The target is an HU family DNA-binding protein from Treponema.

Target sequence: MKKKLSKVDIIDSVYRNNPQYQLKQITGITNLFLEELSLLLKKGTPIEIRGLGSFDFVVLHGKKNARNPKTGERVLTADRCKIRFKPGKELKEALLKLNTKEF

Starting minibinder sequence: SPDREEAEKSGNSLPHAFIRAFVRFLEKEAKKAKTKAERENVKLMINQGLAVFGGFAEKGSKPVAKFAREKMAELEKLYAALN

In silico complex, binder last:
Amino acid sequence: MKKKLSKVDIIDSVYRNNPQYQLKQITGITNLFLEELSLLLKKGTPIEIRGLGSFDFVVLHGKKNARNPKTGERVLTADRCKIRFKPGKELKEALLKLNTKEF
Amino acid sequence: SPDREEAEKSGNSLPHAFIRAFVRFLEKEAKKAKTKAERENVKLMINQGLAVFGGFAEKGSKPVAKFAREKMAELEKLYAALN
């Protein structure tokens, strides 16, 4: 089973491969960039990341037959959005080469 | 792609977000710099930003290139303010 990497692990890798930049610069810009990305996603903005894939949104429709378990009263559940990631071509090709026994 | 073109026209593309983040970082660092050594370090980081934005100005789409040039002008003013 592969270990999950954090943001800090990714930042350290960027710095290790690009030591001409200061670590605080890489860290600061990364955090601000992720903040921008989060704001765009919160607004429902589709995002394409060339070389990786895209984010878009799917509407999940609510149900009219849901009931309050204490009262039995019919309750409408609201429609909501789900974020969907679609890998790009290069990533899809790389995924075909993964060793499935490792997952 | 059509989604990328629409985002670039509206200023919502990933290059726009990256450039904005870079400028905001440099502005925050410039505000914090108190000593001459700290100001010189921020000026070095500004020069690195100018080089990166120059690449967008040369090879980016028209909306991205225009945005990059506008932000380069802002960085040059920030650089001068640290003198």
């Amino acid at each position: 089973m592969k270990k999950k990497l954090s943001k800090v692990d990714i930042i350290d890798s960027v710095y290790r491969n690009n030591p001409q930049y200061q670590l605080k610069q890489i860290t600061g810009i990364t955090n601000l960039f992720l903040e921008e990305l989060s704001l765009l996603l919160k607004k429902g903005t589709p995002i394409e990341i060339r070389g990786l894939g895209s984010f878009d949104f799917v509407v999940l429709h609510g149900k009219k037959n849901a009931r309050n378990p204490k009262t039995g009263e019919r309750v409408l559940t609201a429609d909501r959005c789900k974020i969907r990631f679609k890998p790009g071509k290069e990533l899809k090709e790389a995924l075909l080469k993964l060793n499935t026994k490792e997952f | 792609s059509p989604d990328r073109e629409e985002a670039e026209k509206s200023g919502n593309s990933l290059p726009h977000a990256f450039i904005r983040a870079f400028v905001r970082f440099l502005e925050k660092e410039a505000k914090k710099a108190k000593t001459k050594a700290e100001r010189e370090n921020v000026k070095l980081m500004i020069n690195q930003g100018l080089a990166v934005f120059g690449g967008f100005a040369e090879k980016g789409s028209k909306p991205v290139a225009k945005f990059a040039r506008e932000k380069m002008a802002e960085l040059e003013k920030l650089y001068a303010a640290l003198n």

All structures here are computed, as are the binding outcomes judged from them; nothing is measured.

After A17N in its second helix, does the binder bind the target more or less avidly?

Prediction: Far less avidly, it seems. Binder A17 rests against target E36, whereas the mutant cannot be placed reliably on the target. A polar amide may suit this spot poorly. The starting design remains the parent, the best design so far, on which the next mutant is built.

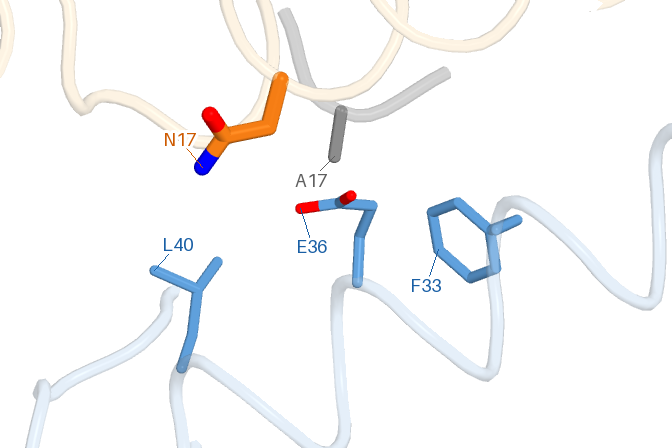
A17N near target F33, E36 and L40, with the old side chain in gray, the new one in orange and target residues in blue. Here and below, any dashes link polar atoms that lie close in one sampled model; the text counts only contacts that most of the models share.

What's the binding verdict on F22Q with F25T, both in helix 2?

Prediction: Unfavorable, with much weaker binding. In the parent, both rings touch target I29, and F25 also lies across target K24, Q25 and G28. The mutant has no convincing bound arrangement, perhaps because smaller polar side chains cannot cover this target helix. Neither replacement can be blamed alone, and neither is kept.

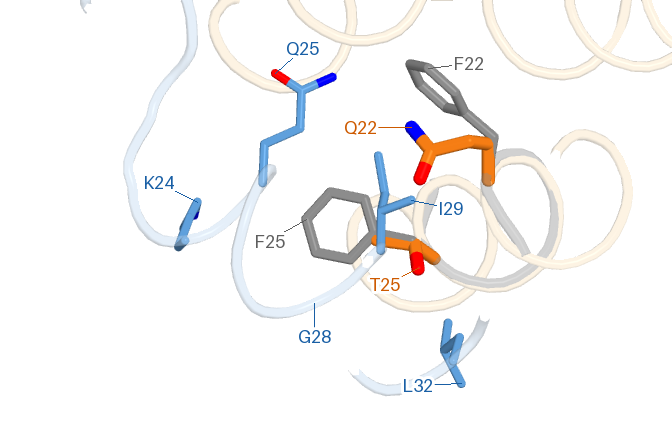
F22Q and F25T, overlaid on the parent's pose, with target K24, Q25, G28, I29 and L32.

In which direction does A17I shift affinity for the target?

Prediction: Upward; affinity likely rises sharply. Isoleucine keeps the contact with target E36 and also reaches target F33 and L40. Burying these hydrophobic side chains seems to outweigh a lost salt bridge between binder R24 and target E36, and a greasy site would also explain asparagine's poor showing. This mutant becomes the parent.

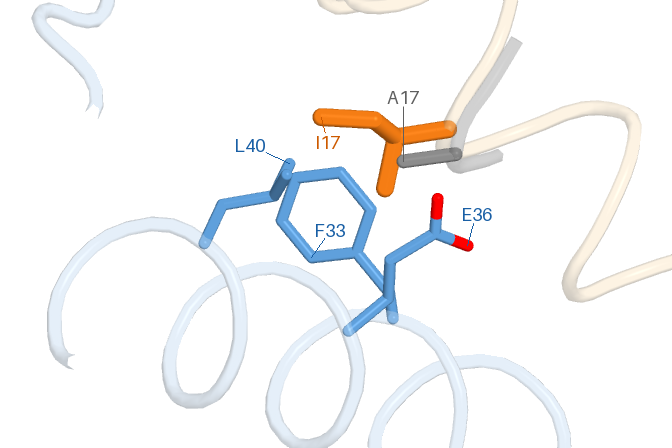
A17I beside target F33, E36 and L40.

Is it true that R20Y, in helix 2, would impair recognition of the target?

Prediction: True, recognition would be impaired. Binder R20 forms a salt bridge with target E36, while uncharged tyrosine only leans against it. Binder F18 also loses touch with target F33. The charge pair probably matters, and R20 stays.

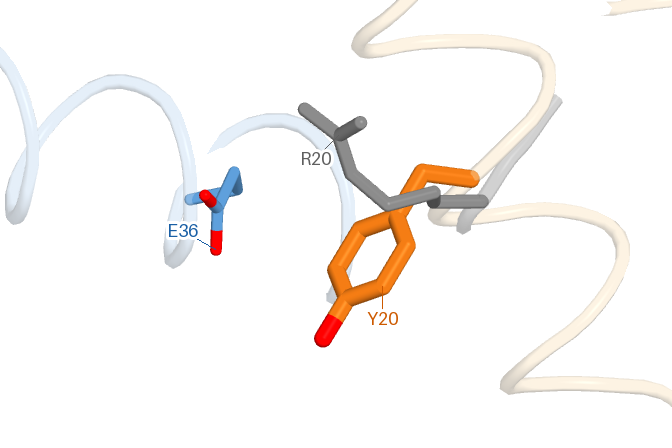
R20Y beside target E36.

How would you characterise the impact of F22Y on the bound state?

Prediction: The bound state is stabilised. The ring still meets target I29, and tyrosine adds a hydrogen bond to target Q25. Elsewhere, binder R4 comes against target E48. The hydroxyl plausibly supplies a polar link without sacrificing aromatic packing. Y22 is carried forward.

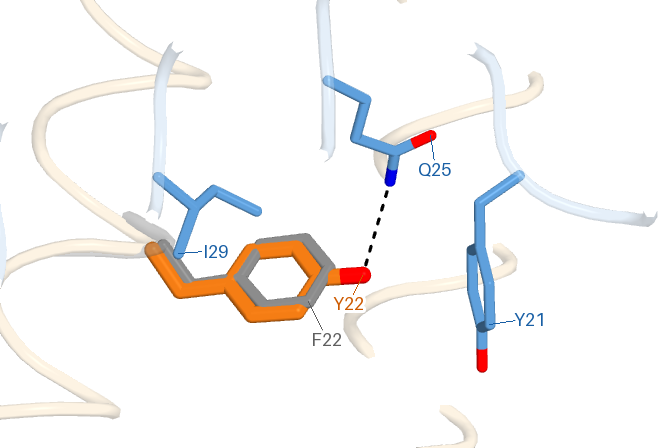
F22Y with target Y21, Q25 and I29.

Does Y22S give this binder better affinity for the target than the parent has?

Prediction: No, poorer affinity. Serine still touches target I29 but loses the hydrogen bond to target Q25, presumably because its hydroxyl has too short a reach. A new backbone hydrogen bond between binder M45 and target Q25 does not appear to compensate. The parent keeps Y22.

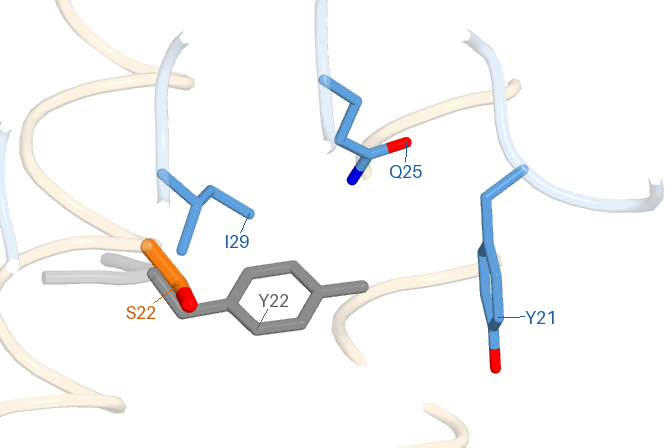
Y22S with target Y21, Q25 and I29.

After Y22L, does the binder hold the target more or less avidly?

Prediction: Much less avidly, it seems. Leucine lacks the ring and hydroxyl with which tyrosine engages target I29 and Q25, and no dependable complex emerges. Hydrophobicity alone appears insufficient, though the contacts do not explain why leucine costs more than serine. The parent is unchanged.

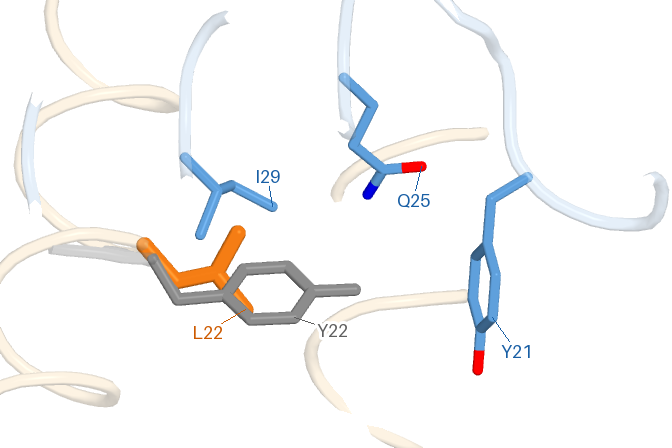
Y22L with target Y21, Q25 and I29.

What's the binding verdict on M45L, in helix 3?

Prediction: Unfavorable, with far weaker binding. Methionine stretches along target Q22, K24 and Q25, while leucine keeps the glutamines but misses K24. A long, flexible chain may follow this surface better than a branched one. M45 is retained.

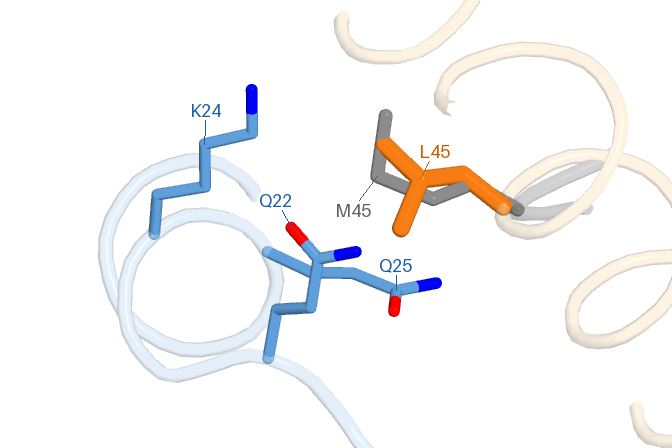
M45L against target Q22, K24 and Q25.

Which way does affinity move with R20K in helix 2 and L44P in helix 3?

Prediction: Downward; it likely drops steeply. Lysine keeps the positive charge yet only grazes target E36, losing the salt bridge. Binder L44 brushes target Q22, whereas proline makes no lasting contact, and binder N41 loses its hydrogen bond to that glutamine. Proline may distort the helix, but the two effects cannot be separated. Both replacements are dropped.

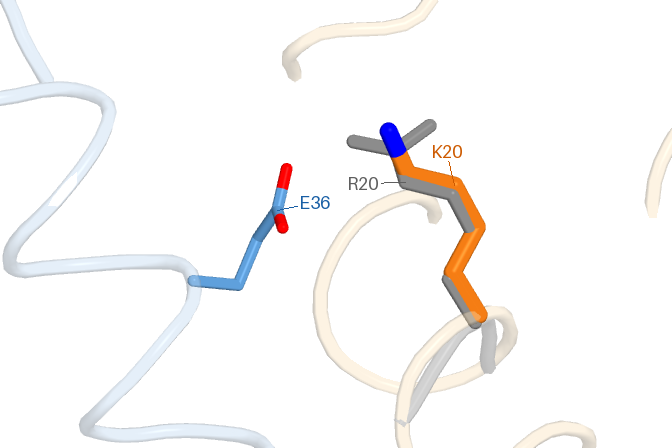
R20K beside target E36.

Is it true that D3I in helix 1, together with K28Q in helix 2, would impair recognition?

Prediction: Not true; recognition would improve. Binder D3 scarcely meets target E48, while isoleucine settles against target P46, I47 and E48, where a loop runs into a strand. Binder position 28 only skims target L32 before and after. Added packing and one less negative charge near E48 could explain the gain, but neither replacement is tested alone. Both enter the parent.

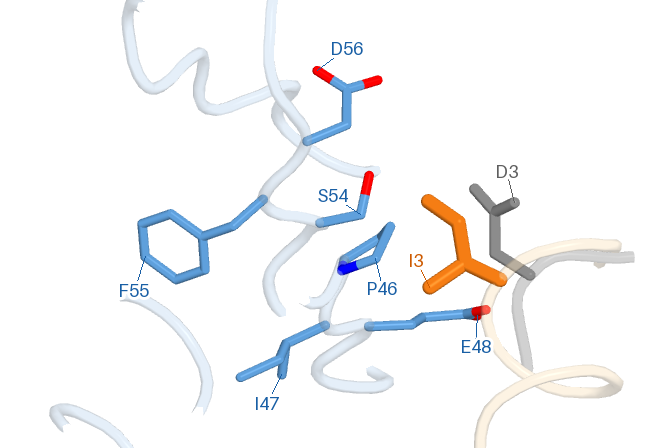
D3I with target P46, I47, E48, S54, F55 and D56.

How do L14V in helix 2 and V52I in helix 3 together affect the bound state?

Prediction: It is stabilised. Like leucine, valine at binder position 14 nestles against target F33 and I49. At position 52, the longer isoleucine turns a marginal touch on target Y21 into proper packing. That may help, although a better fit at 14 could contribute too. Both are carried forward.

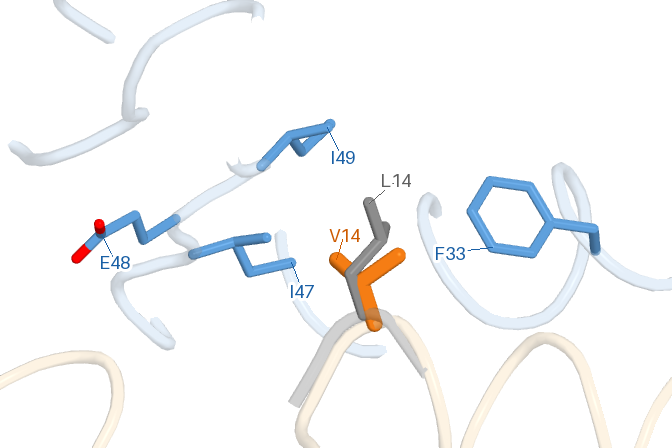
L14V with target F33, I47, E48 and I49.

Does I17M with F25D give better affinity than the parent has?

Prediction: No, far poorer affinity. The parent's I17 meets target F33, E36 and L40, and its F25 covers target K24, Q25, G28 and I29. The mutant finds no trustworthy position on the target. Burying aspartate in place of a ring is probably costly, but methionine's share is unknown. Neither is adopted.

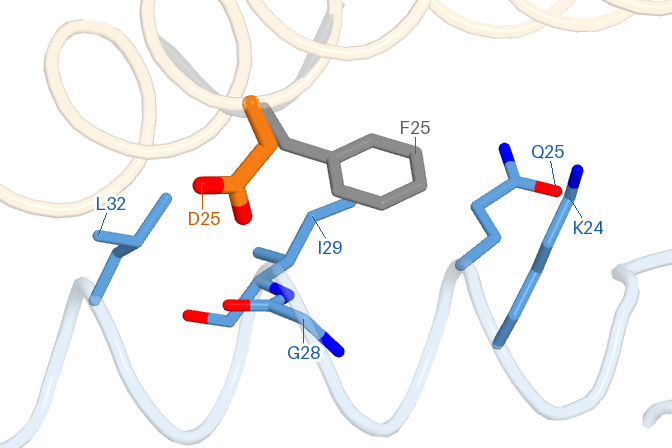
F25D, overlaid on the parent's pose, with target K24, Q25, G28, I29 and L32.

After Y22L and M45Y, does the binder bind more or less avidly?

Prediction: Far less avidly, it seems. Leucine touches target I29 without the hydrogen bond to target Q25. Binder Y45 contacts target Q22 and Q25 and gains a hydrogen bond to Q22, but misses K24. Binder F25 also parts from target K24, and binder N41 and Q48 lose their hydrogen bonds to target Q22 and the Q20 backbone, respectively. Since Y22L alone is very damaging in an earlier parent, M45Y's own effect is unclear. The parent stands.

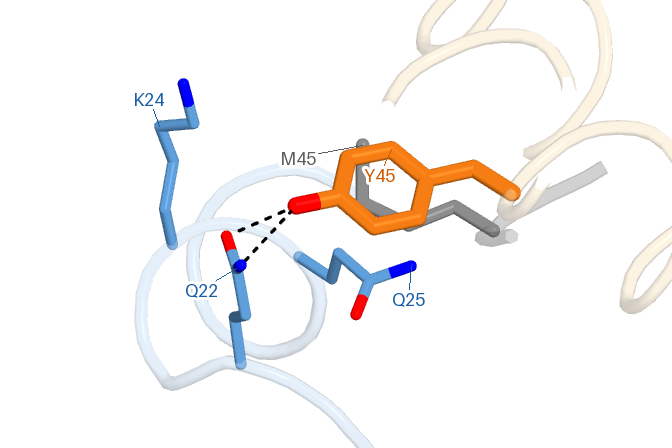
M45Y against target Q22, K24 and Q25.

What's the binding verdict on I3V?

Prediction: Indifferent, with no real change. Valine keeps target P46 but no longer reaches I47 or E48, and binder R4 loses its salt bridge to target E48. Those contacts seem dispensable here. With nothing gained, the parent keeps I3.

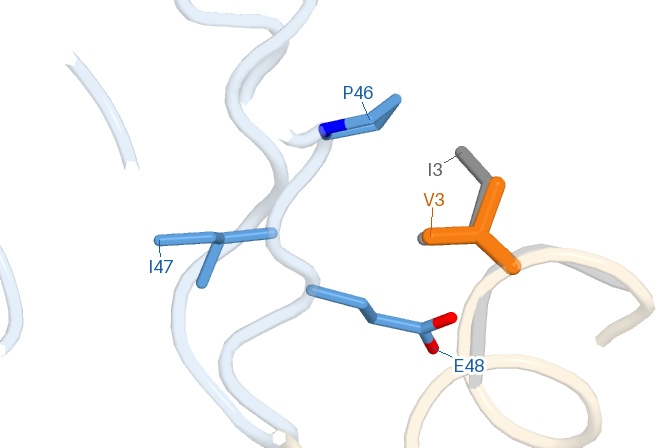
I3V beside target P46, I47 and E48.

In which direction does Q48S, in helix 3, shift affinity?

Prediction: Downward; affinity likely drops. Binder Q48 lies against target Y21 and forms hydrogen bonds with target Q25 and the backbone of target Q20. Serine preserves only the Y21 contact, probably being too short to bridge to the others. Q48 stays.

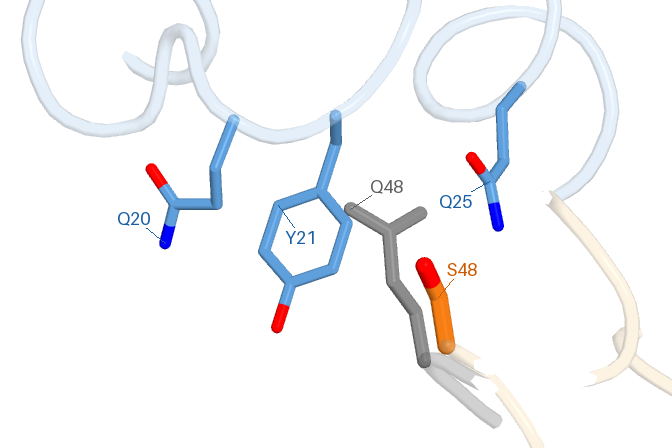
Q48S with target Q20, Y21 and Q25.

Is it true that Q48T would impair recognition of the target?

Prediction: True, and severely. Threonine also touches target Y21 while giving up the hydrogen bonds to target Q20 and Q25. The contacts do not show why it fares worse than serine, though its branched shape may sit awkwardly at this point in the helix. The parent again keeps Q48.

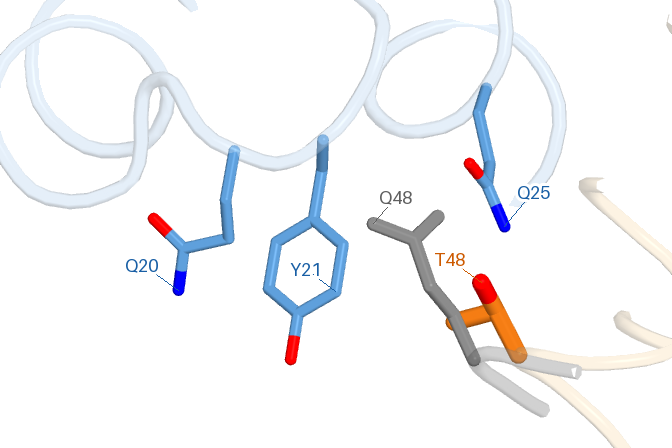
Q48T with target Q20, Y21 and Q25.

Which design ranks highest overall?

It carries D3I, L14V, A17I, F22Y, K28Q and V52I. Its interface is modelled with confidence, and its predicted binding is far stronger than the starting design's.

Final sequence: SPIREEAEKSGNSVPHIFIRAYVRFLEQEAKKAKTKAERENVKLMINQGLAIFGGFAEKGSKPVAKFAREKMAELEKLYAALN

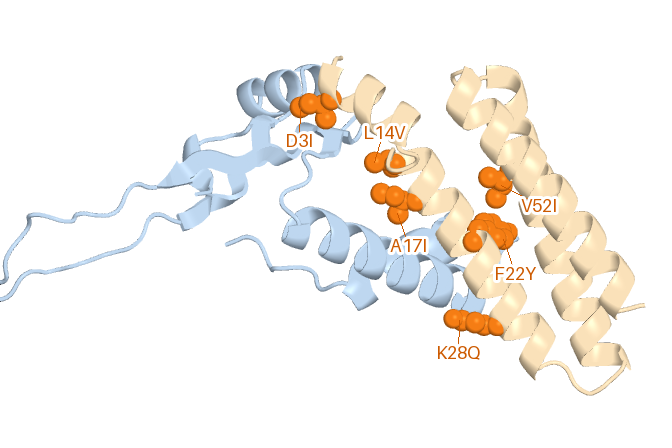
The whole final complex, with the target pale blue, the binder pale orange and side chains that differ from the start as orange spheres.

What does this target want from a binder?

The predictions favor a largely hydrophobic face on binder helix 2. Isoleucine suits position 17, against target F33 and L40, with V14, F18 and A21 also gathered around F33. Position 22 does best with tyrosine, which reaches both target I29 and Q25, beside the broad ring of binder F25. Salt bridges border this face, joining binder R20, R24 and E29 to target E36, E35 and K24, respectively.

On helix 3, they favor reach: flexible methionine at 45 and hydrogen-bonding glutamine at 48. Isoleucine at 52 against target Y21 also looks useful, as does isoleucine or valine at 3 on helix 1 against target P46, though both gains come from paired replacements.

They disfavor asparagine at binder position 17, tyrosine at 20, serine or leucine at 22, leucine at 45 and short polar side chains at 48. Small polar or acidic residues at 25 and proline at 44 also look risky, on the evidence of double mutants only.